The target was 4-hydroxy-4-methyl-2-oxoglutarate aldolase.

Target sequence: MVKTADLCDDYADELTLCRMELKSFGGKKQFEGPISTVKVFEDNVLVKESLKTIPEGHVLVVDGGGSKNCALVGDLLGAIAEERKIAGIIVNGCVRDTAELATQNIGVLALGSNPFKSIKKGEGERDIPVNFGDAAFVPGHYVYADEDGVVVAEQKL

Starting nanobody, numbered sequentially along the chain: QVKLEESGGGLVQAGGSLRLSCAASGSTDSLFSTGWFRQAPGKEREFVADIIRSTGTTYYADSVKGRFTIYRDNYKNTVYLQMNSLKPEDTAVYYCNAWDVRTDNDYWGQGTQVTVSS

Backbone model:
């Protein structure tokens, strides 16, 4: 994968930086792919549904509204993503089972960890633009993530 | 426990149509979604289509969008996959999947063969 710093040197006008502080929990520090989205609030049912159903190689961007009250992704969802060869998961919210996530061959970025599980009502919406960190994550656009940050482009560069 | 019974597979010429059925029985009250995956020889199982039981919201793999339609019959506790404009690339064993959100269990049917001749 090309480093985000090098991408920014070459394509500054085509990239937007996600300005949210995100921590790496997955076994991959660097990942990229087409964007799939889901917007939820403290309810991870549609997050799992997304991981079961989005295309291989996609990055799932989970807008959890910034809530730190529970985890939206744990080791079971990480295992689904790894099995289905999802490139990564970016969570505007929290994760759990971080020891297990770190062993999985997938990128996972989140605000932090929280051992409490989410509710299971199935509310939220998939495949809409989501916005956080002064960046728009639009289905079908492209995201690059590494140790230096997360940048978004309208297409693979 | 949930039992899934698939039917409707078979042999069809390219351009033809088939309708698959998946009847769910048993403890179905907490099923969130029912859908279809398929596996061609030598390939990994892939997602085809899914329907949320409570809302009727549907999701499709890009490869079948516009050709396949998933829908439900609330009275028969059955989900259907209408497959139109079939291509040889659609040849696979099709598996029904139902996800029980309360127990976090995935249930799978035995599979039904779909063969599309060129």
């Amino acid at each position: 994968m090309v480093k985000t710093a090098d991408l920014c040197d070459d394509y500054a006008d085509e990239l937007t930086l996600c300005r949210m502080e995100l921590k790496s929990f997955g076994g991959k520090k660097q990942f990229e792919g087409p964007i799939s989205t889901v917007k939820v609030f403290e309810d991870n049912v549609l997050v799992k549904e997304s991981l079961k159903t989005i295309p291989e190689g996609h990055v799932l961007v989970v807008d959890g509204g910034g809530s730190k009250n529970c985890a939206l992704v744990g080791d079971l969802l990480g295992a689904i993503a790894e099995e289905r060869k999802i490139a990564g998961i970016i969570v505007n919210g929290c994760v759990r089972d971080t020891a297990e996530l770190a062993t999985q061959n997938i990128g996972v970025l989140a605000l932090g960890s929280n051992p409490f599980k989410s509710i299971k009502k199935g509310e939220g919406e998939r495949d809409i633009p989501v916005n956080f960190g002064d960046a728009a994550f639009v289905p079908g656009h492209y995201v690059y993530a590494d140790e230096d940050g997360v940048v978004v482009a309208e297409q693979k560069l | 426990q949930v039992k899934l019974e698939e039917s409707g597979g078979g042999l069809v010429q390219a351009g033809g149509s088939l309708r698959l059925s998946c009847a769910a029985s048993g403890s179905t009250d907490s099923l969130f979604s029912t859908g279809w995956f398929r596996q061609a020889p030598g390939k990994e199982r892939e997602f085809v289509a899914d329907i949320i039981r409570s809302t009727g919201t549907t999701y499709y793999a890009d490869s079948v969008k516009g050709r396949f339609t998933i829908y439900r019959d609330n009275y028969k506790n059955t989900v259907y996959l209408q497959m139109n404009s079939l291509k040889p690339e659609d040849t696979a064993v099709y598996y029904c999947n139902a996800w029980d959100v309360r127990t976090d269990n995935d249930y799978w049917g035995q599979g039904t063969q779909v063969t599309v001749s060129s």

No experimental measurements were used; all structures and binding effects are computational predictions.

## Step 1

Y59F, N97G, D104E and D106G were introduced into the starting binder. Y59 in CDR2 had rested against target R126. In CDR3, N97 had hydrogen-bonded to target K52, D104 had formed a salt bridge with K48, and D106 had bridged both lysines.

Predicted binding regressed sharply, and no reliable binding arrangement emerged. The glycines removed both binder side chains that paired with target K52, a plausible cause, although no mutation was isolated.

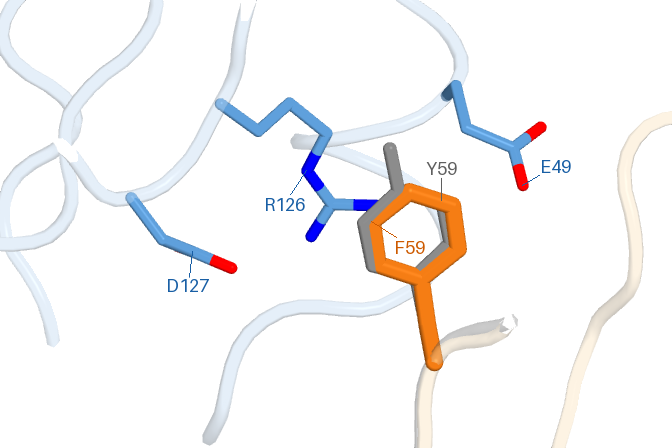
Y59F overlaid on the earlier pose, with the old side chain in gray, the new one in orange and target E49, R126 and D127 in blue. Here and below, any dashes link polar atoms that lie close in one sampled model; only those that persist from model to model count as bonds in the text.

## Step 2

The starting binder received D50E, Y59V and D106E. D50 in CDR2 had sat near the like-charged target E49, Y59 had contacted R126, and D106 had paired with K48 and K52.

The variant looked like a much worse binder in the predictions and could not be placed with confidence. Both glutamates preserved charge but added length, which may have disturbed the spacing of charged groups, while valine offered target R126 less surface than a ring.

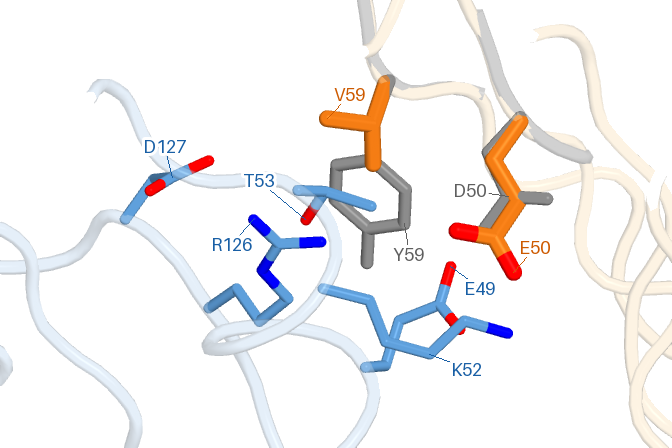
Y59V and D50E overlaid on the earlier pose, near target E49, T53 and R126.

## Step 3

V101L and R102Y altered CDR3 of the starting binder. V101 had touched target V45, whereas R102 had no persistent partner.

The pair was predicted to stabilize binding and became the best design so far. L101 kept the contact with target V45 and also reached K120, while Y102 made no lasting contact. Leucine may have helped by covering the hydrocarbon stem of the lysine. Removing a positive charge near this lysine could also have contributed.

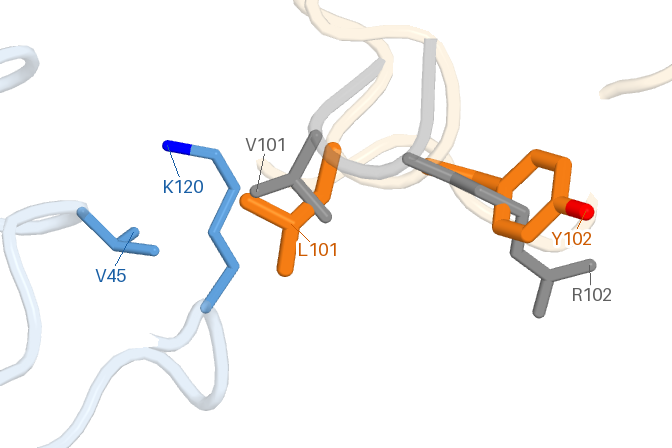
V101L and R102Y with target V45 and K120.

## Step 4

F32Y, Y59G, L101F and D104N were applied to the step 3 design. F32 in CDR1 had lain against target V45, L46 and E49. Y59 had contacted R126, L101 had spanned V45 and K120, and D104 had paired with K48.

Computed binding fell far below the best design so far, with no dependable placement. Added bulk beside target V45, loss of the binder's Y59 ring and loss of a negative charge were all possible causes.

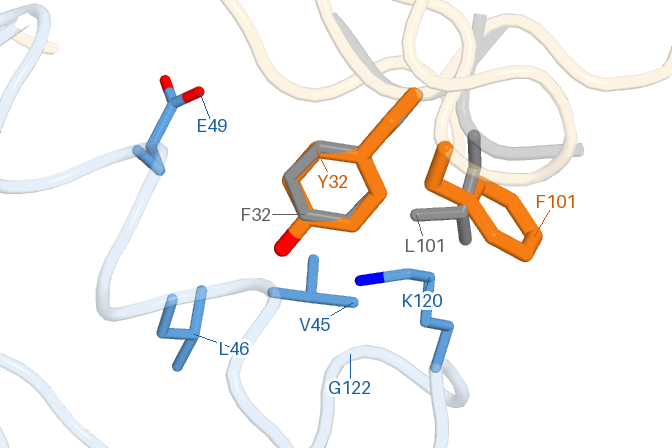
F32Y and L101F overlaid on the earlier pose, near target V45, L46, E49 and K120.

## Step 5

The step 3 design received F32W, Y59T, D104N and D106G. F32 had covered target V45, L46 and E49, Y59 had met R126, and the two aspartates had formed the salt bridges to K48 and K52.

This variant appeared to be a far weaker binder in the model, and its position was unresolved. Removing both carboxylates probably left the target lysines poorly compensated, and tryptophan may have crowded the helix.

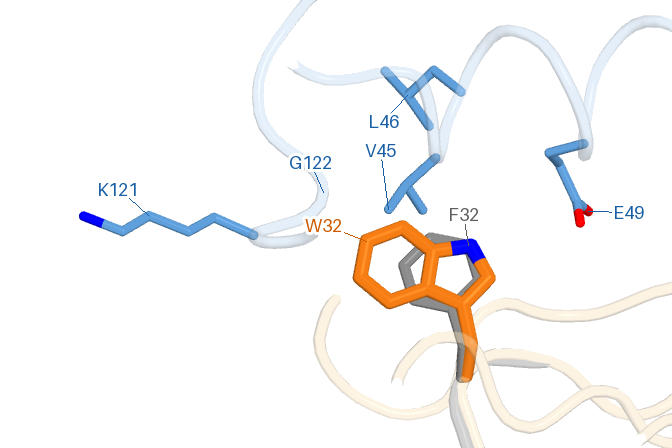
F32W overlaid on the earlier pose, near target V45, L46 and E49.

## Step 6

D50K and L101Y were tested on the step 3 design. D50 had been close to target E49 and in contact with T53, and L101 had touched V45 and K120.

The computed effect was strongly destabilizing, and no trustworthy complex formed. Lysine might have paired with target E49, but it could also have been repelled by the nearby K52. Alternatively, tyrosine may have been too large for the leucine site.

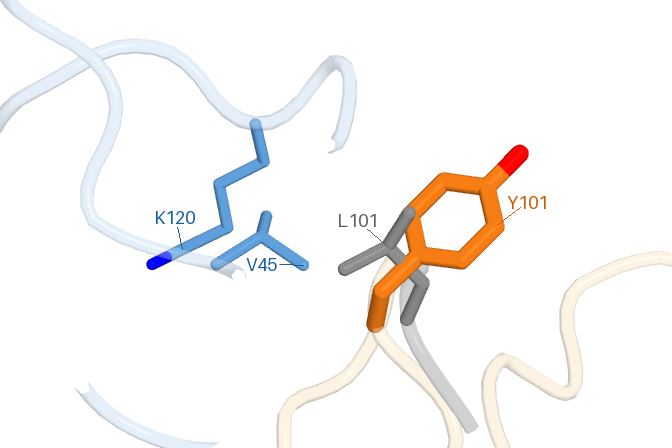
L101Y overlaid on the earlier pose, beside target V45 and K120.

## Step 7

S33T, D50V, L101Y and D104N were combined on the step 3 design. S33 in CDR1 had hydrogen-bonded to target E49, and D50 had adjoined E49 and T53. L101 had contacted V45 and K120, and D104 had paired with K48.

The prediction was a large regression from the best design so far, without a settled binding mode. Any benefit from removing the like charge near target E49 may have been outweighed by the bulkier tyrosine or by asparagine's inability to form a salt bridge.

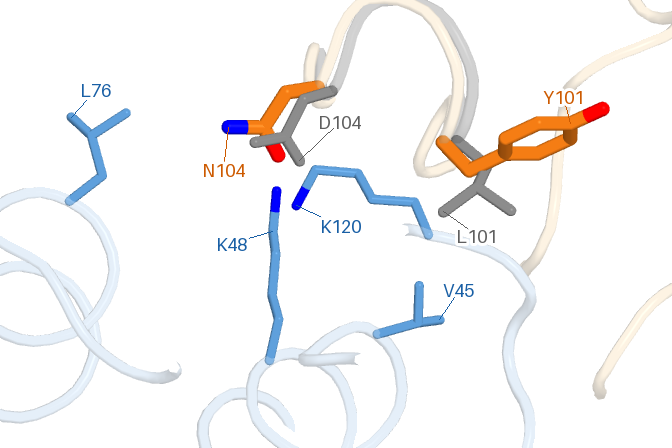
L101Y and D104N overlaid on the earlier pose, near target V45, K48 and K120.

## Step 8

D50E and Y59D changed CDR2 of the step 3 design. D50 had bordered target E49 and T53, and Y59 had leaned on R126.

The variant was modelled as a much poorer binder, with an uncertain orientation. Aspartate could in principle pair with target R126, but it gave up the ring's broad surface and added negative charge near the target's D127 and E49. Glutamate at binder position 50 may have compounded that repulsion.

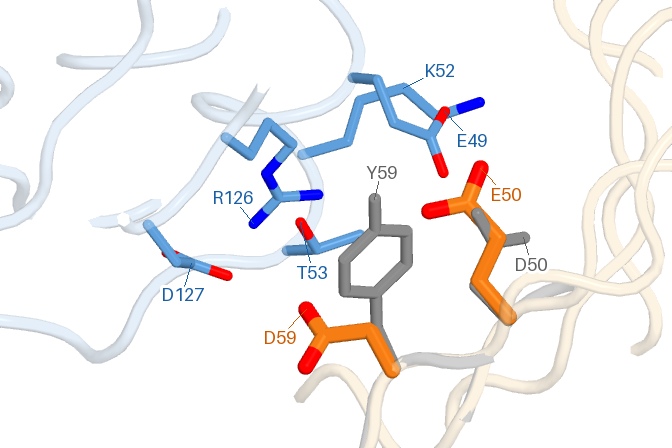
Y59D and D50E overlaid on the earlier pose, near target E49, R126 and D127.

## Step 9

F32I, D50G and L101A shortened side chains in all three CDRs of the step 3 design. F32 had touched target V45, L46 and E49, D50 had neighbored E49 and T53, and L101 had met V45 and K120.

The combination was computed to be stabilizing and became the best design so far. I32 retained only target V45, A101 retained only K120, and G50 had no stable partner. The binder shifted, bringing its I52 and Y59 against target L46 and allowing its S54 to hydrogen-bond to the backbone of target K121. Reduced bulk and relief of charge repulsion may have let CDR2 settle closer.

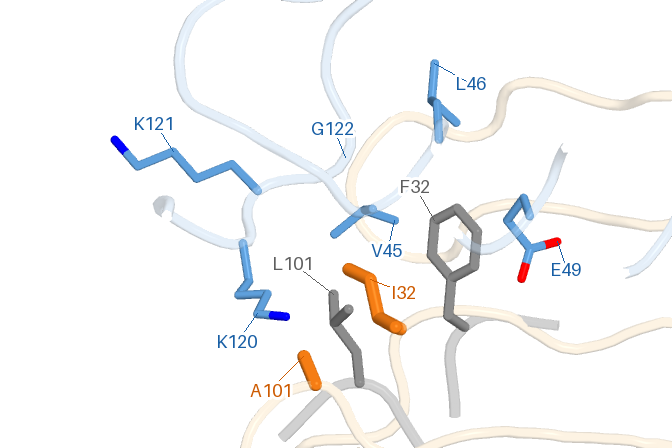
F32I and L101A with target V45, L46, E49 and K120.

## Step 10

I32E and Y59G were made in the step 9 design. I32 had contacted target V45, and Y59 had lain against L46 and R126.

Predicted binding dropped steeply, and the binder found no well-defined position. Glutamate would have put a charge beside the nonpolar target V45, while glycine removed the whole side chain covering L46 and R126. Either could have accounted for the loss.

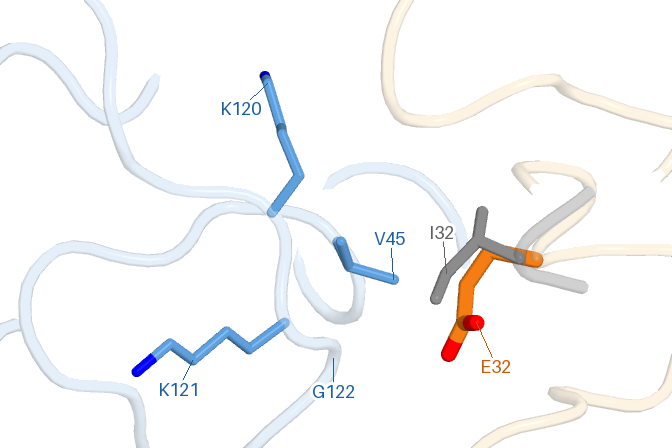
I32E with target V45, K120, K121 and G122.

## Step 11

The step 9 design received I52L, S54N and Y59F, all in CDR2. I52 had touched target L46 and E49, S54 had bonded to the K121 backbone, and Y59 had contacted L46 and R126.

In the predictions this looked like a much worse binder than the best design so far. L52 exchanged target L46 for V45 while keeping E49, N54 only grazed K120 and K121, and F59 added E49 to its contacts. Hydrogen bonds from binder W99 to target E49 and from the binder D104 backbone to target K48 also disappeared. The lost polar contacts probably outweighed the added packing.

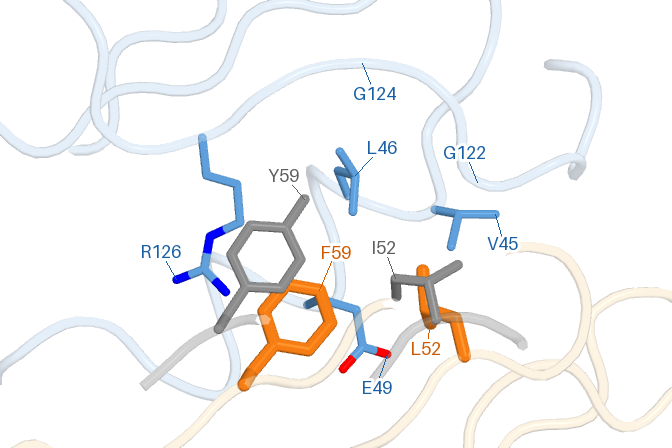
I52L and Y59F with target V45, L46, E49 and R126.

## Step 12

S54L and Y59E were tested on the step 9 design. S54 had hydrogen-bonded to the backbone of target K121, and Y59 had covered L46 and R126.

The pair was predicted to destabilize binding severely and yielded no credible arrangement. Leucine's side chain could not replace the serine's hydrogen bond, and glutamate probably suited the nonpolar target L46 poorly, despite the nearby arginine.

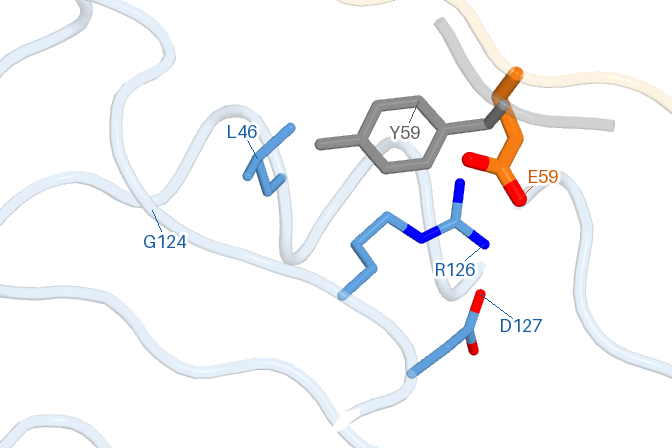
Y59E with target L46, R126 and D127.

## Step 13

S33H and I52P were introduced into the step 9 design. S33 had hydrogen-bonded to target E49, and I52 had rested on L46 and E49.

The computed result was a major regression. H33 kept the bond to target E49 and gained packing against V45 and E49, but P52 only brushed L46 and G122. Binder S54 lost its bond to target K121, and binder W99 lost its V45 contact and its bond to E49. Proline may have distorted CDR2, or histidine may have displaced W99.

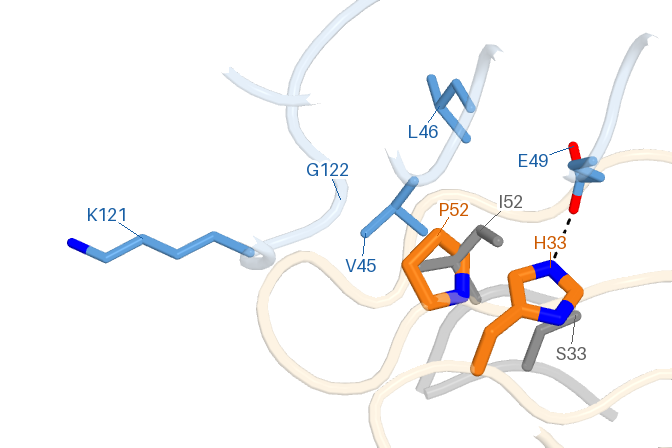
I52P and S33H with target V45, L46, E49 and G122.

## Step 14

I52F and D106S were applied to the step 9 design. I52 had contacted target L46 and E49, and D106 had formed salt bridges with K48 and K52.

The model indicated a far weaker binder than the best design so far and could not position it reliably. Phenylalanine may have been too large against the target helix, and serine lacked the charge that had complemented the lysines.

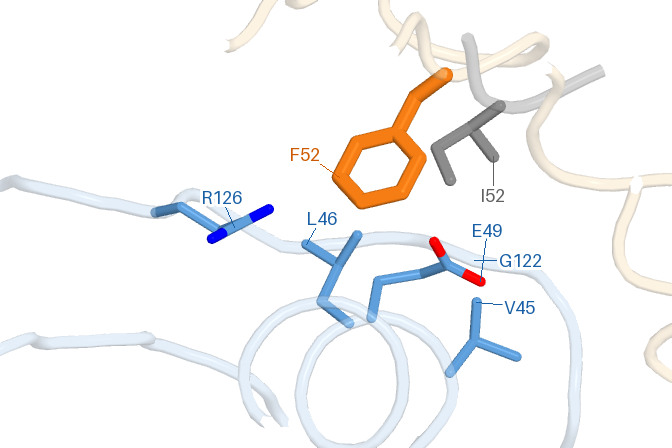
I52F with target V45, L46 and E49.

## Step 15

The step 9 design received I32G, G50D, T57I and A101L. I32 had touched target V45, and A101 had touched K120. G50 and T57 in CDR2 had no consistent partners.

These mutations were predicted to stabilize binding and gave a new best design so far. G32 made no lasting contact, and I57 lightly touched target L46 and G122 to G124. L101 again spanned V45 and K120, while D50 lay against E49 despite their like charges.

The binder shifted, so that its I52 reached target V45 and its T55 packed against G122 and hydrogen-bonded to that residue's backbone. Binder S33 and N97 lost their bonds to target E49 and K52, respectively, and binder Y59 left L46. Removing the side chain at position 32 may have made room for CDR2 to approach the target loop. The contacts did not explain why D50 was tolerated.

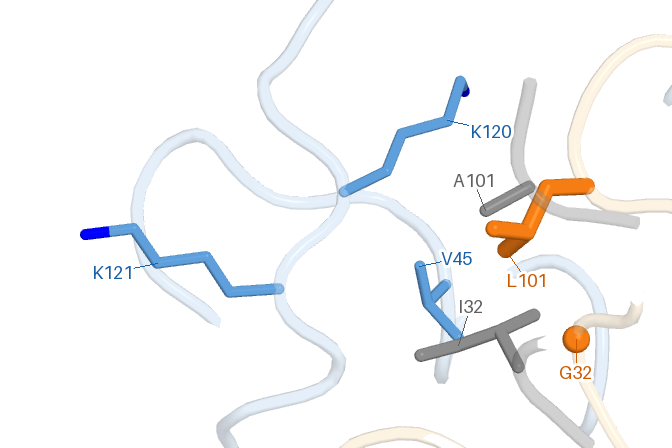
A101L and I32G with target V45, K120 and K121.

## Step 16

I52F, L101Y and Y102F were made in the step 15 design. I52 had contacted target V45, L46 and E49, L101 had touched V45 and K120, and Y102 had rested on K120.

Predicted binding declined sharply, with no convincing placement. Rings replaced both aliphatic side chains adjoining target V45, which suggested crowding, although loss of the binder's Y102 hydroxyl could not be excluded.

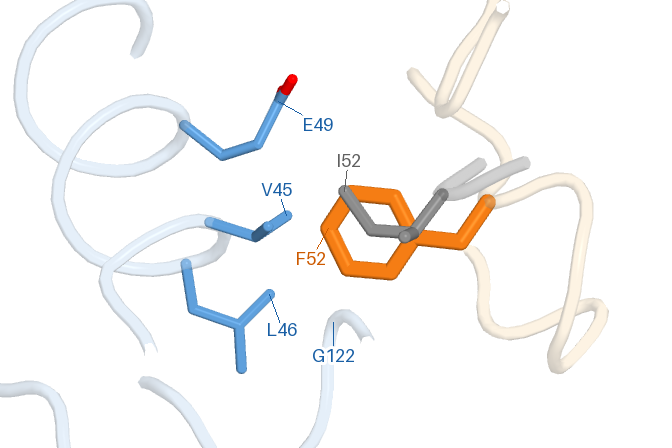
I52F with target V45, L46, E49 and G122.

## What the predictions favored

The step 15 design was the best overall. It carried F32G, T57I, V101L and R102Y relative to the start and had much better predicted binding, with a confidently modelled interface.

Final sequence: QVKLEESGGGLVQAGGSLRLSCAASGSTDSLGSTGWFRQAPGKEREFVADIIRSTGITYYADSVKGRFTIYRDNYKNTVYLQMNSLKPEDTAVYYCNAWDLYTDNDYWGQGTQVTVSS

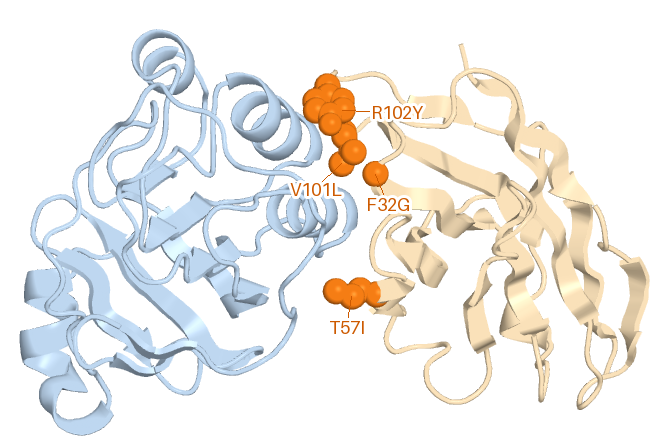
The final complex, with the target in pale blue, the binder in pale orange and side chains differing from the start as orange spheres.

Around target V45, L46 and K120, the predictions favored moderately sized aliphatic side chains, supplied by binder I52 and L101, with little bulk at position 32. Small hydroxyl-bearing residues, binder S54 and T55, bonded to the backbone of target K121 and G122. Aromatic binder residues covered the surroundings: W99 on target K48, E49 and K52, F47 on T53, Y102 on K120, and Y59 on R126 and D127.

Complementary charges paired binder D106 with target K52 and binder K65 with target D127. Target K48 bonded to the backbone of binder D100 and T103, while binder D104 ended against target L76. Removing the like charge at binder position 50 was not required.

The predictions disfavored variants with rings at binder positions 52 or 101, larger rings or glutamate at 32, or replacements of S54, Y59, D104 or D106. Because mutations were always combined, these preferences applied to the combinations tested rather than to any single substitution.